# Designing a nanobody against an acyl-CoA thioesterase

Target, an acyl-CoA thioesterase from Gemmatimonadales: MSSDLGRSRDNAFRIHLTVAASDLDEMRHVNNVVYVQWVLQAAVAHWETVAPAATRAELAWAARRHEIDYLLPAFLGDEIMVVTWIGGAEGLTFERFAEVRFADGRVAAKSRTLWVPIDPRTGRPKRVSAEVRGLFSV

Starting nanobody, numbered sequentially rather than by an antibody scheme: EVQLQESGGGLVQAGGSLRLSCAASGSISGILLTGWYRQAPGKQREVVAVILDNGNTHYVDSVKGRFTISRDNAKNTVYLQMNSLKPEDTAVYYCNVLFFGGDKSQEWGKGTLVTVSS

All structures and binding changes described here are computational predictions, not experimental observations.

## Trial 1: S29G/Y59L

Problem: The binder's S29, in CDR1, rests on target P120 and hydrogen-bonds to its backbone, while Y59, in CDR2, grazes target V33. What happens when both side chains shrink?

Solution: The variant is predicted to bind better and becomes the incumbent, the design that subsequent mutations build on. G29 bonds to P120 through its own backbone, L59 still grazes V33, and binder D103 gains contact with target A57. Glycine may help the loop settle, but neither mutation is tested alone.

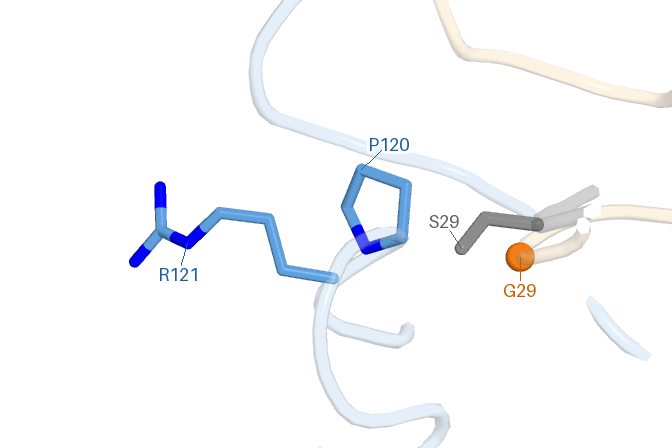
S29G beside target P120 and R121, with the old side chain gray, the new one orange and target residues blue. Throughout, dashed lines are the polar contacts of just the one model drawn; a bond that most other predictions lack is treated as absent in the text.

## Trial 2: F100V

Problem: In CDR3, F100 nestles among target A43, V44, W47, W61 and W115 and shares a backbone hydrogen bond with W61. Can valine do the same job?

Solution: Predicted binding is far worse, so F100 stays. Valine reaches only V44 and W47, and the backbone bond disappears. It is probably too small to fill this aromatic pocket.

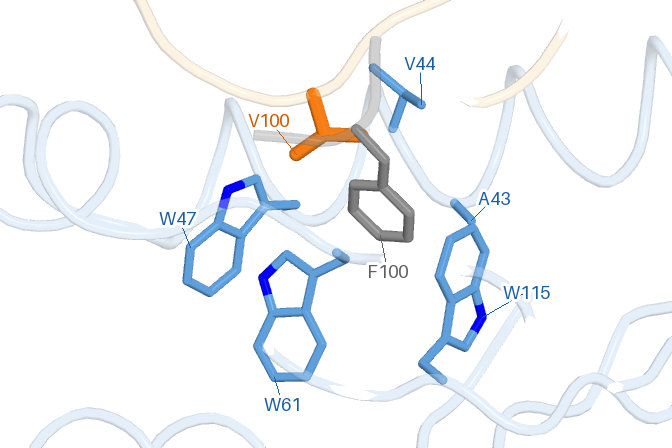
F100V among target A43, V44, W47, W61 and W115.

## Trial 3: G29S/F99L

Problem: Binder G29 bonds to the backbone of target P120, and F99, in CDR3, brushes target V44. What comes of pairing the original serine with a leucine at 99?

Solution: The pair is predicted to bind worse and is dropped. S29 only skims target I118, P120 and G123, without the hydrogen bond, while L99 still brushes V44. The lost bond may matter, though the two effects cannot be separated.

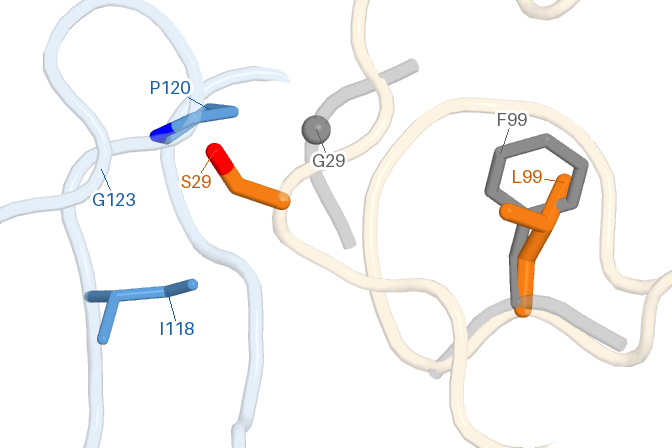
G29S/F99L with target I118, P120 and G123.

## Trial 4: L32Y/G102W

Problem: L32, in CDR1, lies against target L40 and W115, and G102, in CDR3, makes backbone hydrogen bonds with target R56 and L59. How do aromatic rings fare here?

Solution: This variant is predicted to bind far worse, and the incumbent stands. It cannot be placed reliably on the target, leaving no contacts to interpret. Crowding by either ring is one possibility.

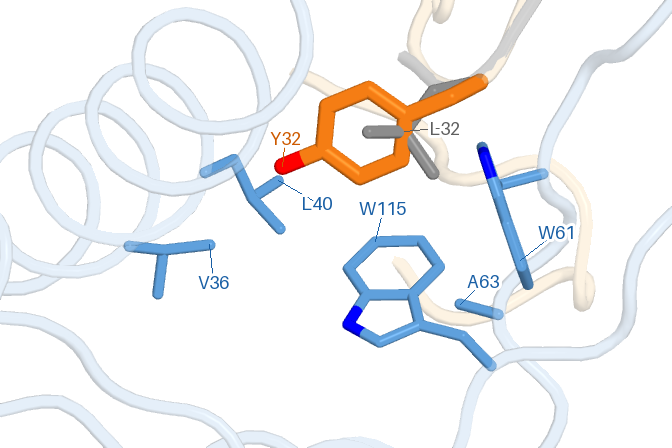
L32Y, laid onto the earlier design's pose, with target V36, L40, W61, A63 and W115.

## Trial 5: G101V

Problem: G101, in CDR3, lightly touches target W47, R56, L59 and A60. What does a small hydrophobic side chain do there?

Solution: Modelled binding is far worse, so glycine remains. Valine meets A60 and binder D103 gains a salt bridge to target R56, but the pose shifts and CDR2 loses contacts with target A62, A63 and H66. Making room for valine seems to disturb the wider interface.

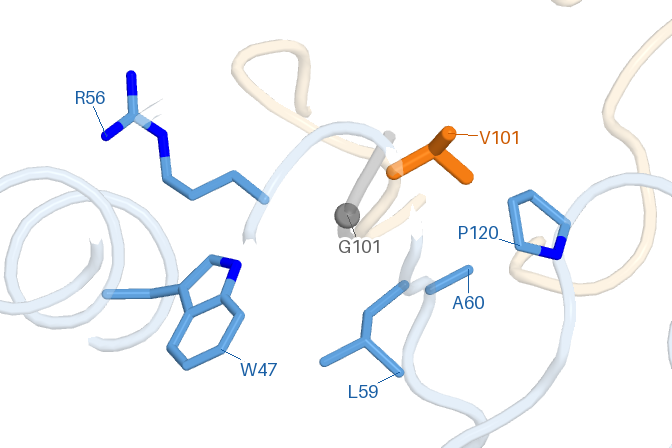
G101V near target W47, R56, L59, A60 and P120.

## Trial 6: G30A/G101R

Problem: G30, in CDR1, skims target A60 and I118, and binder G101 sits loosely by target W47, R56, L59 and A60. What if both glycines acquire side chains?

Solution: The design is predicted to bind far worse and is set aside. No dependable bound arrangement emerges. Trial 5 makes position 101 a suspect, but G30A may contribute.

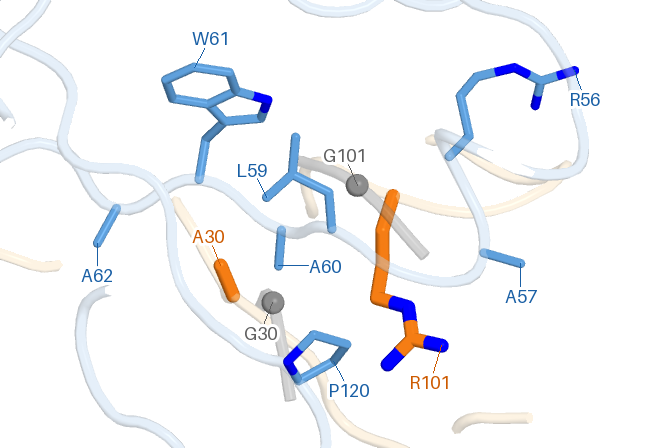
G30A/G101R with target R56, A57, L59, A60, W61, A62 and P120.

## Trial 7: L32I

Problem: Binder L32 contacts the hydrophobic target residues L40 and W115. Does moving its branch point closer to the backbone matter?

Solution: It does: L32I is predicted to bind better and joins the incumbent. Isoleucine has the same partners, so the contacts do not explain the gain. Its shape may fit more snugly or steady CDR1.

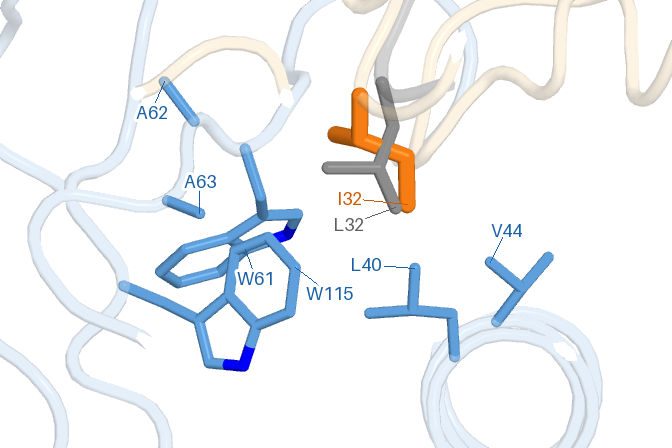
L32I with target L40, V44, W61, A62, A63 and W115.

## Trial 8: G101N/S105P

Problem: In CDR3, G101 grazes target W47, R56, L59 and A60, and S105 grazes target E48. What follows from introducing an amide and a proline?

Solution: Predicted binding is worse, and neither is kept. N101 leans on A60, P105 finds no stable partner, and binder F100 and G102 lose backbone bonds to target W61 and R56, respectively. Either mutation could be distorting the loop.

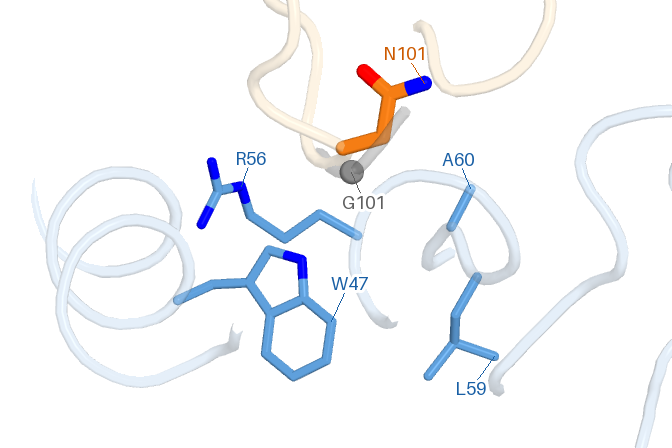
G101N beside target W47, R56, L59 and A60.

## Trial 9: G29S/I32F

Problem: In the incumbent, G29 now only brushes target P120, while I32 sits against target L40 and W115. How does CDR1 respond to larger residues at both sites?

Solution: The variant is predicted to bind far worse and is discarded. S29 bonds to the backbone of target P120 and G123, and F32 adds target V36 and A63 to its partners. However, binder L33, D53 and H58 lose packing, which suggests that the new contacts come at the expense of existing ones.

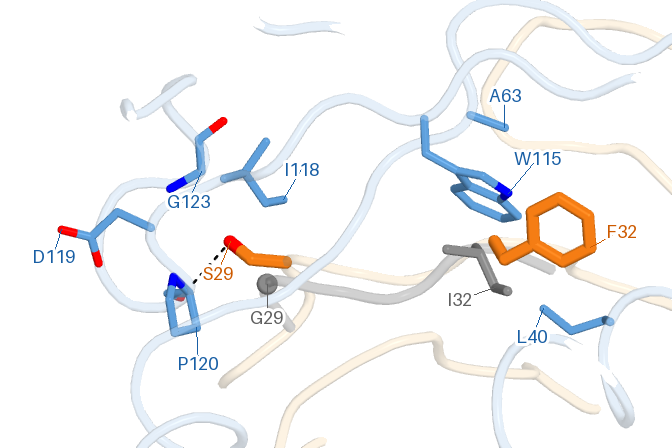
G29S/I32F with target L40, A63, W115, I118, D119, P120 and G123.

## Trial 10: G101N

Problem: Binder G101 still lies lightly against target W47, R56, L59 and A60. What does asparagine do without the accompanying proline?

Solution: Alone, it makes predicted binding far worse, so the incumbent holds. N101 contacts A60, and binder G102 loses its backbone bond to target L59. Polar and hydrophobic replacements both fare badly, so the loop probably needs glycine's size or flexibility. The contacts leave the milder loss in trial 8 unexplained.

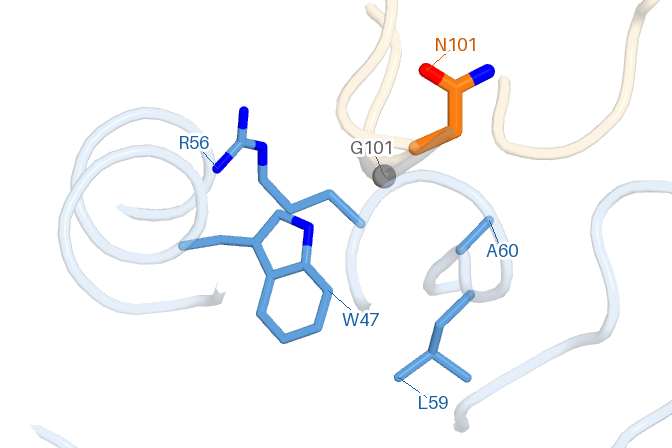
G101N with target W47, R56, L59 and A60.

## Trial 11: N54K

Problem: N54, in CDR2, makes glancing contact with target A63, R64, R65 and H66. What is the effect of a long, positively charged side chain?

Solution: N54K is predicted to bind worse and is not adopted. Lysine lies along A63 and R64, while binder D53 loses its packing against target A62. Repulsion from the target's arginines is a plausible cost.

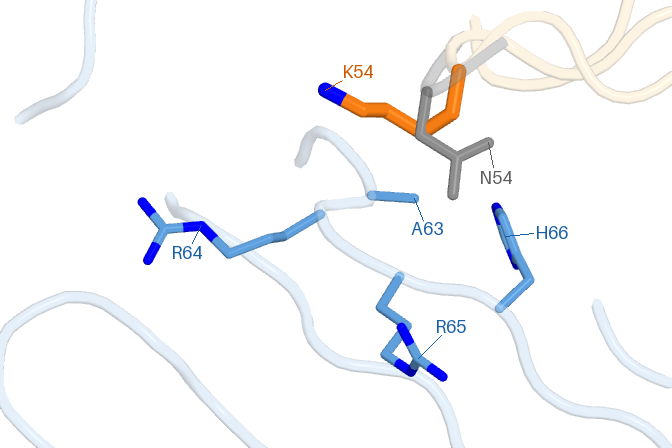
N54K beside target A63, R64, R65 and H66.

## Trial 12: L33V/D53T

Problem: L33, in CDR1, rests on target L40. D53, in CDR2, contacts target A62 and A63 and hydrogen-bonds to the latter's backbone. How do short, branched residues compare?

Solution: Computed binding is far worse, and the incumbent is unchanged. V33 and T53 scarcely reach those partners, and binder I32 also loses its hold on L40. Lost packing and the missing hydrogen bond could both contribute.

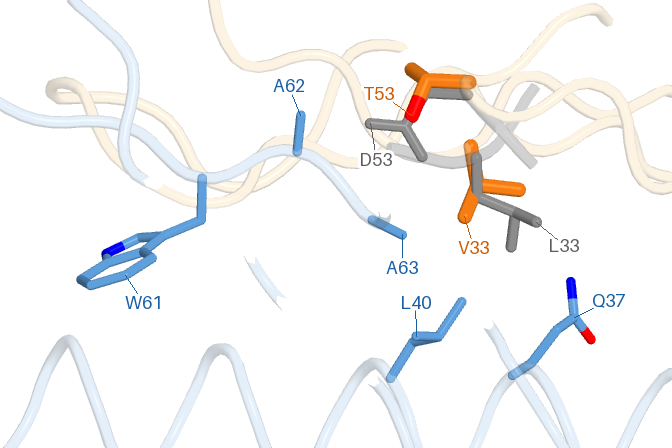
L33V/D53T with target Q37, L40, W61, A62 and A63.

## Trial 13: L33R

Problem: Binder L33 meets target L40, leucine against leucine. What happens with the longer, charged arginine?

Solution: The variant is predicted to bind far worse, so L33 is retained. There is no trustworthy pose to inspect, but burying a charge against a hydrophobic helix face is likely to be costly.

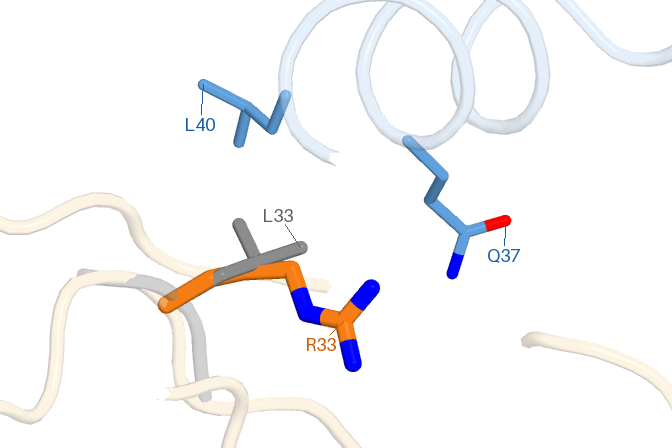
L33R, laid onto the earlier design's pose, with target Q37 and L40.

## Trial 14: G30N

Problem: Binder G30 just reaches target A60, W61 and I118. How does a polar side chain suit this spot?

Solution: Predicted binding is worse, and glycine stays. N30 settles against A60, while Q44, in the binder's framework, loses a hydrogen bond to the backbone of target S22. The amide may be a poor match for these largely nonpolar surroundings.

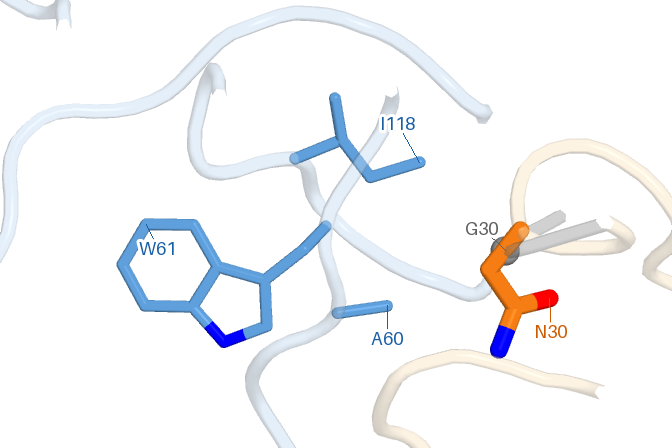
G30N near target A60, W61 and I118.

## Trial 15: N54V

Problem: Binder N54 skims the target stretch from A63 to H66. What does an uncharged, hydrophobic replacement change?

Solution: N54V is predicted to bind about as well as the incumbent, which keeps its place. Like lysine, valine contacts target A63 and R64 and costs binder D53 its packing against target A62. Similar contacts with different outcomes point to lysine's charge or length as the likely liability in trial 11.

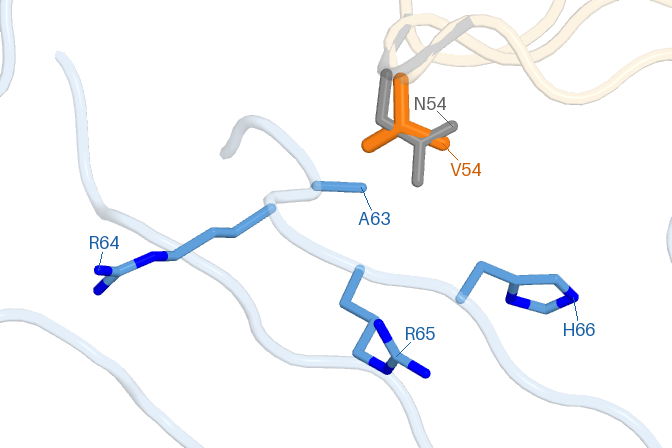
N54V beside target A63, R64, R65 and H66.

## Trial 16: I32Y/S105A

Problem: Binder I32 presses on target L40 and W115, and binder S105 brushes target E48. What results from adding a ring at one site and removing a hydroxyl at the other?

Solution: The pair is predicted to bind worse and is left behind. Y32 keeps both partners and adds target V44, while A105 has no lasting contact. Every aromatic tried at 32 accompanies a loss, hinting at limited room, although none is tested alone.

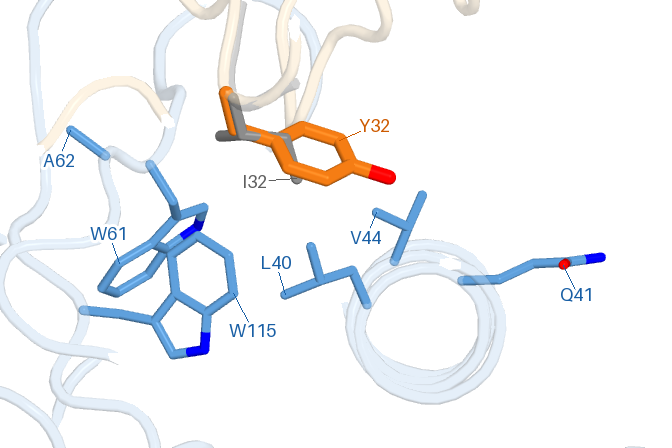
I32Y with target L40, Q41, V44, W61, A62 and W115.

## Trial 17: G29R/F100G

Problem: Binder G29 grazes target P120, and binder F100 occupies the target pocket of A43, V44, W47, W61 and W115. What if bulk moves from CDR3 to CDR1?

Solution: Modelled binding is far worse, so neither mutation is carried forward. R29 contacts the target loop from P120 to G123 and bonds to its backbone. G100 keeps only the backbone bond to W61. Given trial 2, the emptied pocket is the likelier cause.

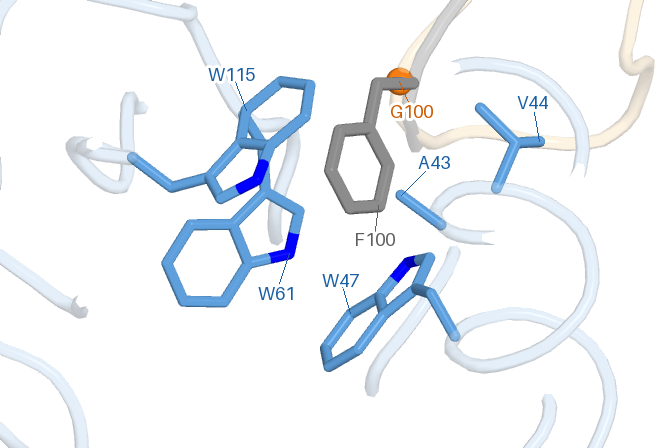
F100G among target A43, V44, W47, W61 and W115.

## Trial 18: D53W/F99L

Problem: Binder D53 touches target A62 and A63, bonding to the A63 backbone, and binder F99 skims target V44. How do tryptophan and leucine fare in their places?

Solution: The variant is predicted to bind better and becomes the incumbent. W53 spreads across target V36, L40, A63 and H66, while L99 still skims V44. The pose shifts: binder S27 meets target P120 and R121, and binder L33 moves from target L40 to Q37. Framework residues Y37 and Q44 lose their hydrogen bonds to the target. Burying the large ring plausibly outweighs those losses, though its effect is not isolated from F99L.

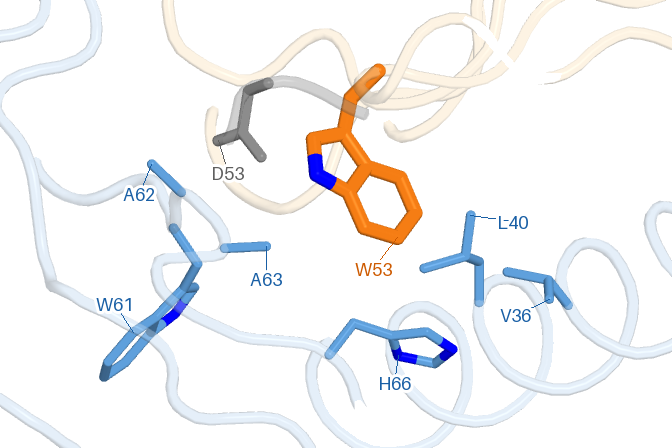
D53W with target V36, L40, W61, A62, A63 and H66.

## The resulting design

The best design carries S29G/L32I/D53W/Y59L/F99L and is predicted to bind far better than the starting nanobody, with a confidently modelled interface.

Its sequence: EVQLQESGGGLVQAGGSLRLSCAASGSIGGIILTGWYRQAPGKQREVVAVILWNGNTHLVDSVKGRFTISRDNAKNTVYLQMNSLKPEDTAVYYCNVLLFGGDKSQEWGKGTLVTVSS

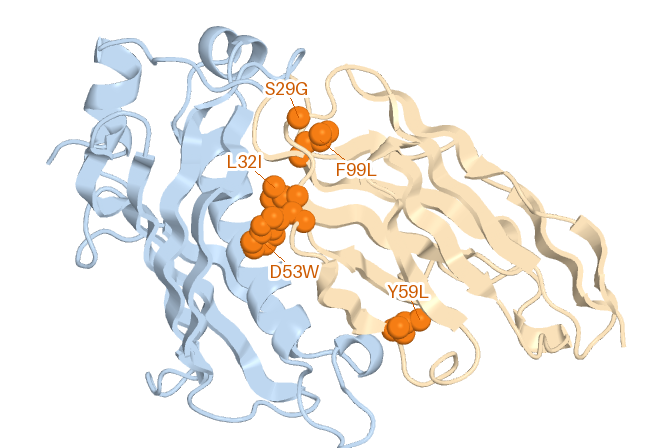
The whole final complex, with the target pale blue, the binder pale orange and side chains that differ from the start as orange spheres.

## What this target wants from a binder

The predictions favor a hydrophobic core built from all three binder loops. Position 100 calls for a large side chain such as phenylalanine to fill the target pocket of A43, V44, W47, W61 and W115. At binder position 32, isoleucine is preferred against target L40 and W115, and it is the only gain traced to a single mutation. Tryptophan at 53, favored together with L99, covers the target patch around V36 and L40. Leucine fares best of the residues tried at 33.

Around this core, the predictions favor glycine where the binder's loops run close to the target: at 30 and 101 near target A60, and at 29 and 102, which form backbone hydrogen bonds. The evidence is strongest at 101, while 29 and 102 change only in paired mutations.

The predictions disfavor shrinking binder F100, adding a side chain at 101, and placing arginine at 33 or lysine at 54. Less certainly, they also disfavor aromatics at 32. A new contact is not enough in itself, since many variants gain one while losing packing or backbone bonds elsewhere.